Biochemist: The target is a DUF4440 domain-containing protein from Actinomycetes.

Target sequence: MDDPAEFLRRYERATNSHDIARLAPLIAADASYWFTDGSHHGRDDVLAAIARTFRTITDETYSLSEVAWLYRDADHVACRYRFRWSGTVDGRSASGAGRGTAVLIRSADGWQVQHEHLSH

Starting nanobody: EVQLVESGGGLVQAGGSLRLSCAASGFTFSDSDFYWYRQAPGKQRVVVASITSGGITNYSNSVKGRFTISRDNAKNTVYLQMNSLKPEDTAVYYCARGFKLGPYLGYHWGQGTQVTVSS

The two are predicted to dock like this:
Amino acid sequence: MDDPAEFLRRYERATNSHDIARLAPLIAADASYWFTDGSHHGRDDVLAAIARTFRTITDETYSLSEVAWLYRDADHVACRYRFRWSGTVDGRSASGAGRGTAVLIRSADGWQVQHEHLSH
Amino acid sequence: EVQLVESGGGLVQAGGSLRLSCAASGFTFSDSDFYWYRQAPGKQRVVVASITSGGITNYSNSVKGRFTISRDNAKNTVYLQMNSLKPEDTAVYYCARGFKLGPYLGYHWGQGTQVTVSS
Repeated sequence: MDDPAEFLRRYERATNSHDIARLAPLIAADASYWFTDGSHHGRDDVLAAIARTFRTITDETYSLSEVAWLYRDADHVACRYRFRWSGTVDGRSASGAGRGTAVLIRSADGWQVQHEHLSH
Repeated sequence: EVQLVESGGGLVQAGGSLRLSCAASGFTFSDSDFYWYRQAPGKQRVVVASITSGGITNYSNSVKGRFTISRDNAKNTVYLQMNSLKPEDTAVYYCARGFKLGPYLGYHWGQGTQVTVSS
């Protein structure tokens, strides 16, 4: 069955596909995401923010590492990770890195992100 | 179109000084935050100094009191004054422009300039 570590790898792959349709099922309907540009509430608002990012960073490569499991049971996960990205912004190579904290919740369709907070 | 061009690196003896410059173009300079990073051989690239658009500076512990970051908005240039240089300051120094980008903080990077401090 789908475990949280495999879910994070799927989330990473979906992010790297740059295809919102692949991310949509991985995000809870009432999710909250705290991004550098502000807070986004609800799956639709979160996906709109991610879609803007896909348009702004062409050829983005995104990776997660150093995953730490803060809490983990059958239906809930809290975890931390580092992330790195690179790509092209305004015609020039750009990159960044930071840390994430995520809360995952298990639904009938598998794991979904209930909350993500990204910071430096 | 975004350009960050470092200059001022070179060979200097321990105890000496160097001033690095970073000429920037292709974006609104006065609204940007800037960073100096360095990468020593075999090491990760690390921040040594930063300056916000509002002029607030921060320094790593290894360079506090010896290095000074500054900016000149009229010349679109960022500086790193490096005093009391030590051999452990030997590295490639990179200028970086920071910007917010949706979920992330992003950086555009310069090409780097070599600083070598001899003992």

Structural biologist: Every structure and binding outcome here is a computational prediction, not an assay result.

Biochemist: The first step changes the binder's glycine 102 to leucine and tyrosine 107 to phenylalanine. Gly102 hydrogen-bonds backbone to backbone with target Thr36 and Asp37, as Tyr107 does with target Ser95. True or false: this costs binding.

Structural biologist: True, the predicted loss is large. No reliable pose emerges, and neither substitution can be blamed separately.

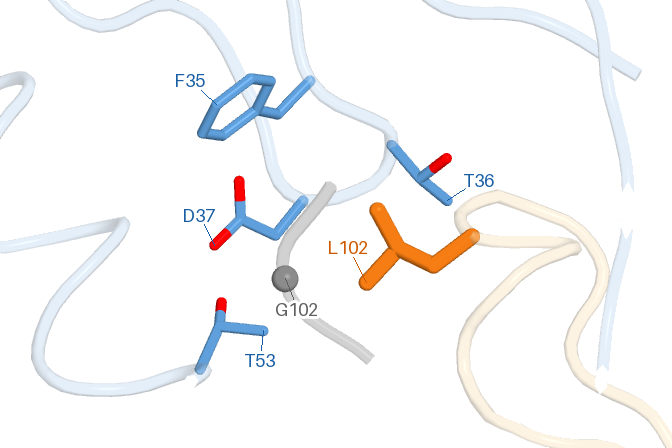
Glycine 102 to leucine on the earlier pose, with the old residue gray, the new orange, and target Phe35, Thr36, Asp37 and Thr53 blue. The close-ups each come from a single predicted structure, whose polar contacts are dashed; the text goes by what most predictions agree on, which may be fewer bonds.

Biochemist: Binder Leu105 rests against target Thr36 and His120. Any benefit from leucine 105 to tyrosine, with tyrosine 107 to glutamine opposite target Ser95?

Structural biologist: No predicted benefit, no harm. Tyr105 keeps only the His120 contact. Gln107 retains the backbone bond, which apparently needs no aromatic ring. The starting design remains the current lead.

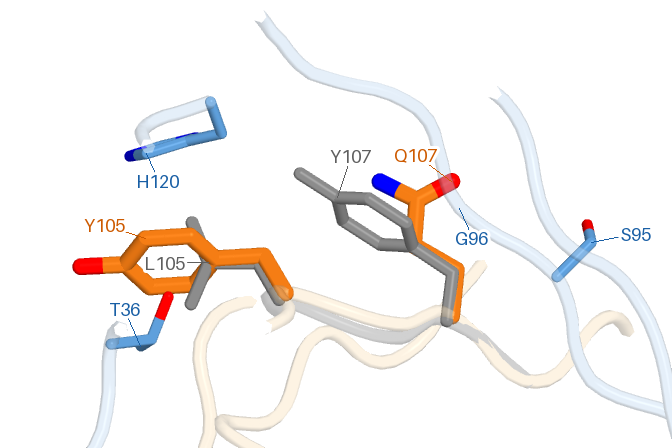
Leucine 105 to tyrosine and tyrosine 107 to glutamine, with target Thr36, Ser95 and His120.

Biochemist: Claim: glycine 102 to alanine, beside target Thr36 and Asp37, leaves binding about equal. True or false?

Structural biologist: False; predicted binding is worse. Ala102 touches Asp37 and bonds to target Thr53, but glycine's backbone bonds disappear. Even a methyl group seems to disturb this turn.

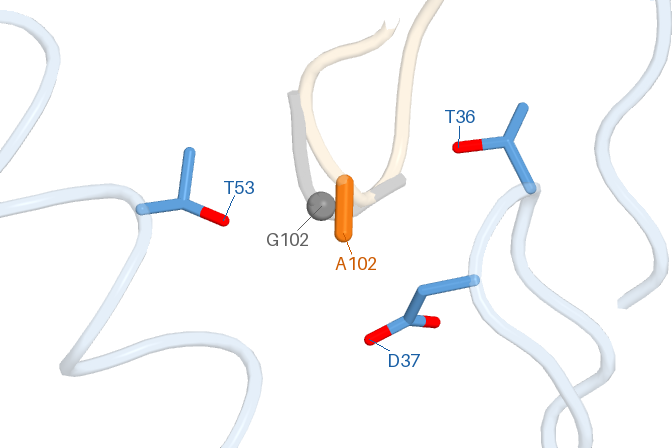
Glycine 102 to alanine, with target Thr36, Asp37 and Thr53.

Biochemist: True or false: glycine 102 to aspartate, at that same backbone contact, costs binding.

Structural biologist: True, and heavily, with no dependable pose predicted. Added bulk may crowd the turn, and target Asp37 may repel the charge.

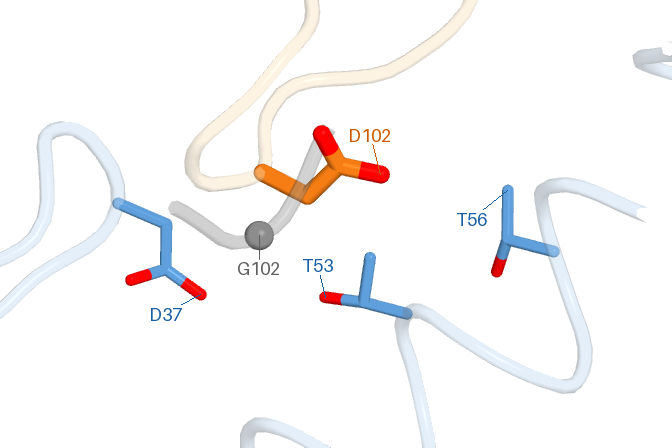
Glycine 102 to aspartate, with target Asp37, Thr53 and Thr56.

Biochemist: Binder Leu101 touches target Thr56, Ile57 and Val89. Binder His108 bonds to Val89's backbone and lies against target Arg92 and Ala94. Any benefit from leucine 101 to tryptophan plus histidine 108 to tyrosine?

Structural biologist: None. The pair is a severe predicted liability. The binder cannot be placed reliably; perhaps one or both larger rings fail to fit.

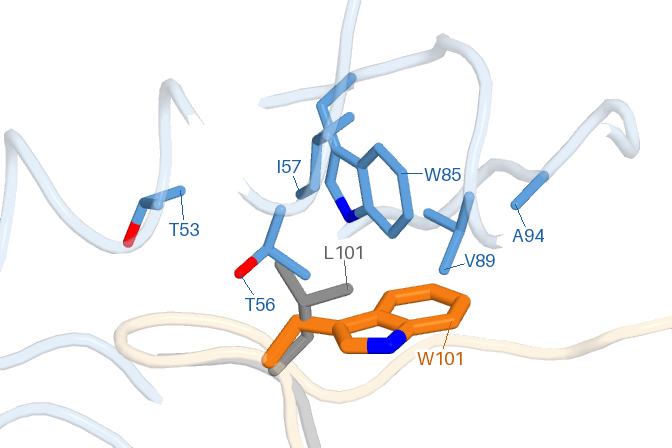
Leucine 101 to tryptophan, with target Thr56, Ile57, Trp85 and Val89.

Biochemist: Binder Tyr104 nestles among target Ile57, Tyr62, Phe83, Trp85 and Leu118, hydrogen-bonding to Glu60. Claim: tyrosine 104 to tryptophan, with glycine 102 to lysine in the turn, matches the current lead.

Structural biologist: False; modelled binding is far worse. There is no trustworthy pose, though crowding at either site is plausible.

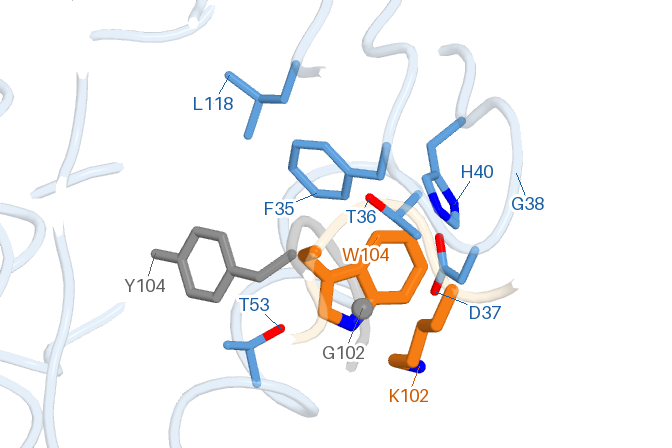
Tyrosine 104 to tryptophan and glycine 102 to lysine on the earlier pose, with target Phe35, Thr36, Asp37 and Leu118.

Biochemist: Binder Gly106 grazes target Trp85 and Ser95. True or false: glycine 106 to serine, with histidine 108 to arginine beside target Val89, costs binding.

Structural biologist: True, predicted binding drops. Ser106 meets Trp85, but Arg108 loses histidine's contacts and only brushes target Asp90. Binder Tyr107 and Trp109 lose their bonds to Ser95, suggesting that this stretch loosens from the target strand.

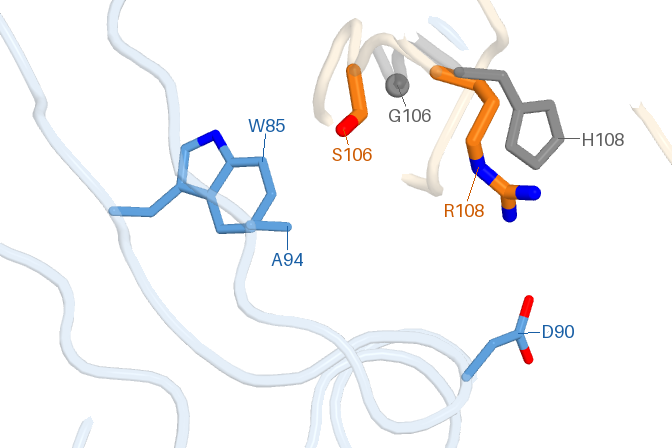
Histidine 108 to arginine and glycine 106 to serine, with the old binder overlaid on the new pose beside target Trp85, Asp90 and Ala94.

Biochemist: Binder Lys100 leans on target Thr36. Any benefit from lysine 100 to glutamine?

Structural biologist: Neither benefit nor harm is predicted, so lysine stays. Gln100 hydrogen-bonds to Thr36 and touches target Asp37, but those bonds may merely replace ones to water.

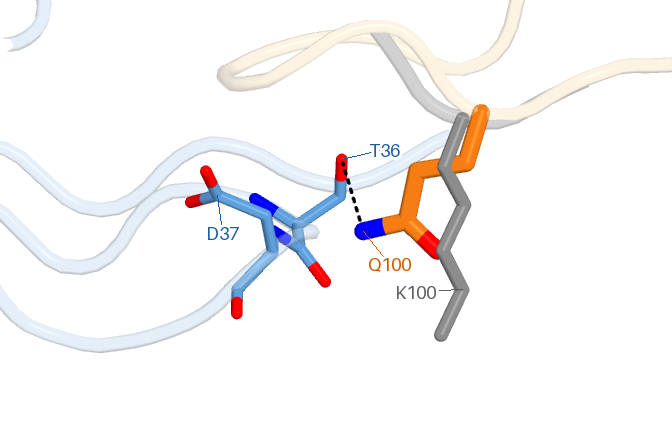
Lysine 100 to glutamine, with target Thr36 and Asp37.

Biochemist: This step changes tyrosine 107 to serine and histidine 108 to valine, where the binder bonds to target Ser95 and Val89. Claim: binding stays about equal.

Structural biologist: False; it is computed to be far weaker, without a credible pose. Valine cannot make histidine's side-chain hydrogen bond, though serine may contribute too.

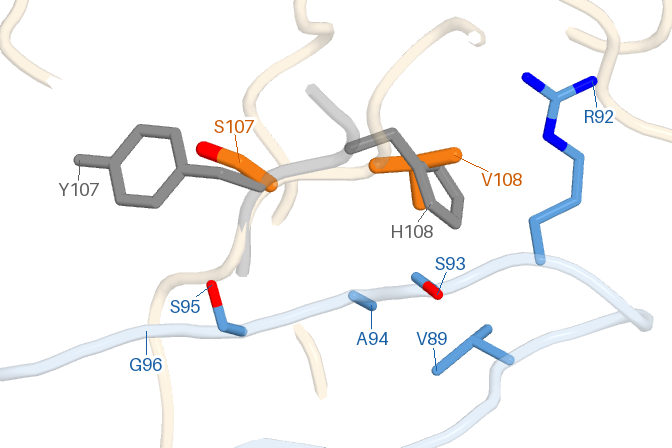
Histidine 108 to valine and tyrosine 107 to serine, with target Val89, Arg92, Ala94 and Ser95.

Biochemist: True or false: glycine 102 to serine, by target Thr36 and Asp37, plus glycine 106 to alanine, by target Trp85, costs binding.

Structural biologist: True, some predicted binding is lost. Ser102 bonds to target Asp37 and Thr53, and Ala106 touches Trp85. These contacts may not compensate for losing Gly102's backbone pairing.

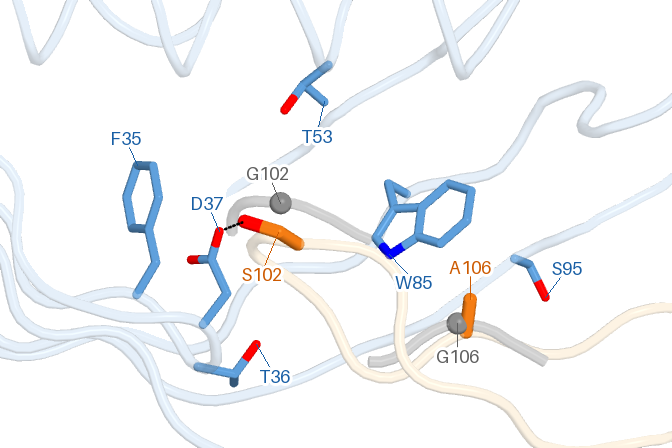
Glycine 102 to serine and glycine 106 to alanine, with target Asp37, Thr53 and Trp85.

Biochemist: Any benefit from lysine 100 to glutamate with leucine 105 to histidine? Both old residues touch target Thr36, and the leucine also meets target His120.

Structural biologist: Yes, a predicted benefit, and this becomes the current lead. Those contacts persist, and His105 adds a hydrogen bond to His120. Binder framework residues Val2 and Trp109 gain backbone bonds with target Asp90 and Ser93, respectively. The added bonds may help, but neither substitution is isolated.

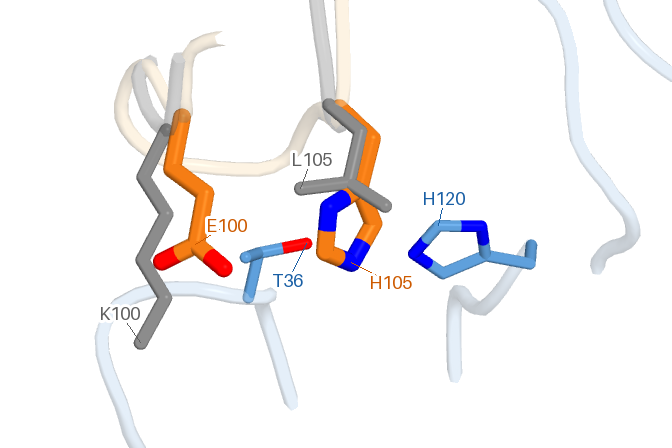
Leucine 105 to histidine and lysine 100 to glutamate, with target Thr36 and His120.

Biochemist: Binder Ile56, in CDR2, makes no lasting contact, while Leu101 touches target Thr56, Ile57 and Val89. Claim: isoleucine 56 to serine with leucine 101 to valine matches the current lead.

Structural biologist: False; predicted binding improves, and both carry forward. Val101 trades Val89 for target Trp85, to which binder His105's backbone now bonds. The shorter side chain may seat the loop better, although a contribution from Ser56 cannot be excluded.

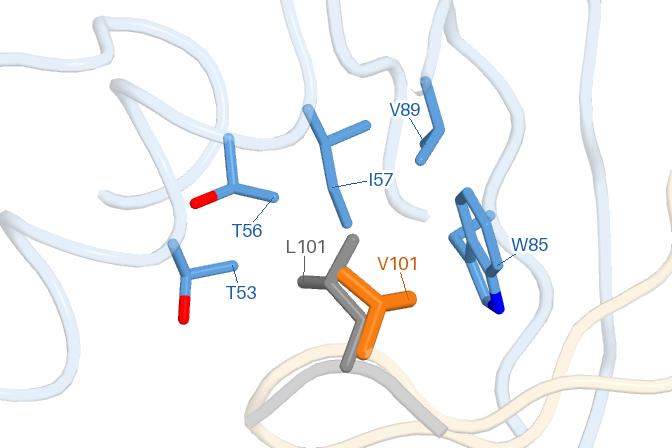
Leucine 101 to valine, with target Thr56, Ile57, Trp85 and Val89.

Biochemist: True or false: tyrosine 104 to histidine, in the target's aromatic pocket by Glu60, costs binding.

Structural biologist: True, the predicted loss is large. His104 still bonds to Glu60 and touches target Phe83 and Trp85, but loses Ile57, Tyr62 and Leu118. Filling this hydrophobic pocket appears to matter beyond the hydrogen bond.

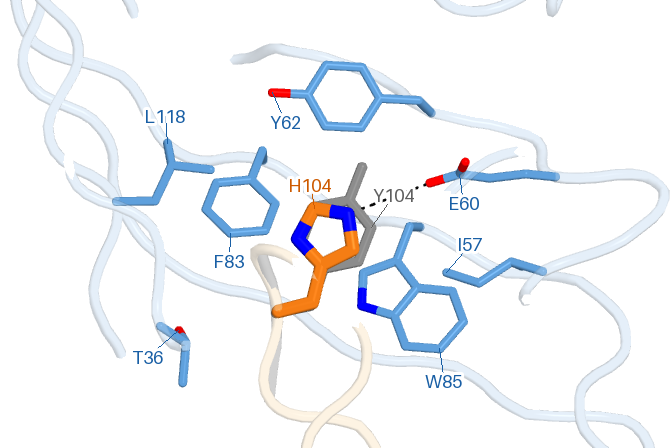
Tyrosine 104 to histidine, with target Ile57, Glu60, Tyr62, Phe83, Trp85 and Leu118.

Biochemist: Any benefit from tyrosine 107 to leucine, where the backbone pairs with target Ser95?

Structural biologist: Yes, a predicted gain, making this the current lead. Leu107 keeps the pairing. Binder Trp109 regains a backbone bond to target Ser93, missing in the previous lead, and touches Ala94, while binder Val2 settles against target Asp90. The effect looks indirect, perhaps through better alignment along the strand.

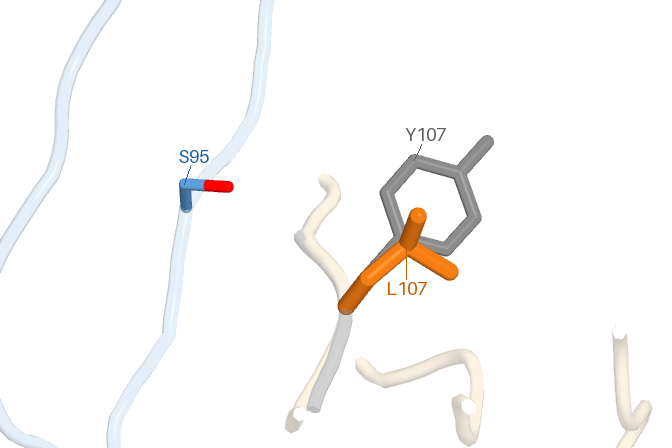
Tyrosine 107 to leucine, with target Ser95.

Biochemist: Binder Glu100 sits against target Thr36. Claim: glutamate 100 to tyrosine leaves binding about equal.

Structural biologist: False; modelled binding is worse. Tyr100 still touches Thr36, but binder His105 no longer does, so the ring may displace it.

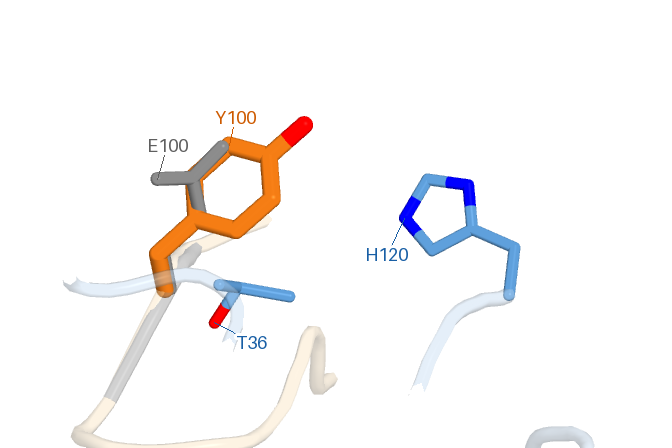
Glutamate 100 to tyrosine, with target Thr36 and His120.

Biochemist: Binder Gly102 now pairs only with target Asp37, and Tyr104 fills the pocket. True or false: glycine 102 to leucine with tyrosine 104 to histidine costs binding.

Structural biologist: True, predicted binding falls sharply, and no convincing pose remains. His104 is already damaging alone, and leucine probably strains the turn as well.

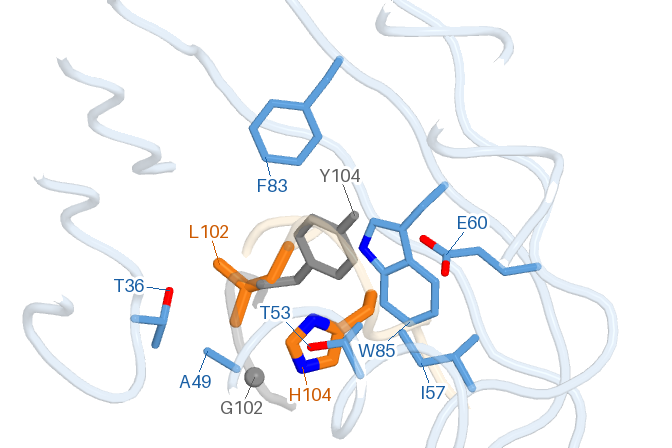
Tyrosine 104 to histidine and glycine 102 to leucine on the earlier pose, with target Thr36, Thr53, Glu60 and Trp85.

Biochemist: Binder His108 touches target Val89 and Arg92 and bonds to Val89's backbone. Any benefit from histidine 108 to isoleucine?

Structural biologist: None. It's a predicted liability. Ile108 keeps only the Arg92 contact, and binder Val2 loses its backbone bond to target Asp90. Histidine's polar ring probably helps hold this part of the target.

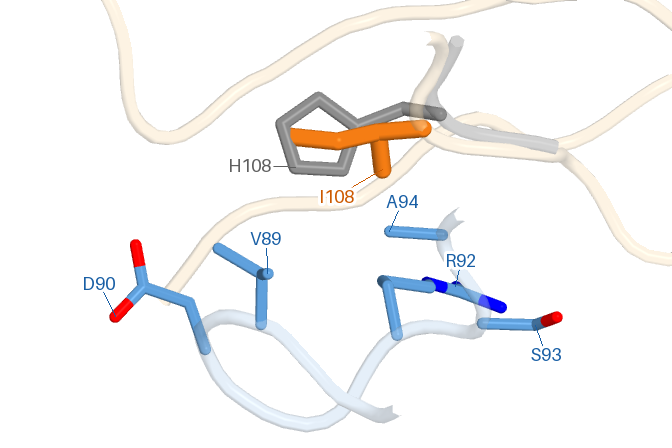
Histidine 108 to isoleucine, with target Val89, Asp90 and Arg92.

Biochemist: Which design is best overall?

Structural biologist: The one carrying isoleucine 56 to serine, lysine 100 to glutamate, leucine 101 to valine, leucine 105 to histidine and tyrosine 107 to leucine, numbered sequentially along the chain. It is predicted to bind far better than the start, with a confidently modelled interface.

Final sequence: EVQLVESGGGLVQAGGSLRLSCAASGFTFSDSDFYWYRQAPGKQRVVVASITSGGSTNYSNSVKGRFTISRDNAKNTVYLQMNSLKPEDTAVYYCARGFEVGPYHGLHWGQGTQVTVSS

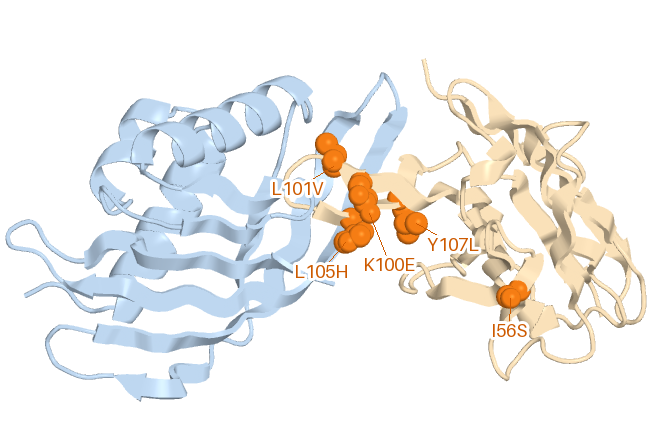
The final complex, with the target pale blue, the binder pale orange and the substituted side chains as orange spheres.

Biochemist: What does this target want from a binder?

Structural biologist: The predictions favor a CDR3 with Tyr104 filling the hydrophobic pocket and bonding to target Glu60. They favor Gly102 for a close backbone approach to target Asp37, with the binder's unchanged Pro103 against target Phe35 and Thr53. Binder His108 bonds to target Val89, while Leu107 and framework Trp109 pair with the target strand at Ser95 and Ser93, and framework Val2 holds the target's Asp90 and Arg92.

A compact hydrophobic Val101, a hydrogen-bonding His105 and Glu100 also suit the binder, though each is supported only as part of a pair. The predictions argue against any side chain at 102, histidine at 104, tyrosine at 100 and giving up the hydrogen bond at 108.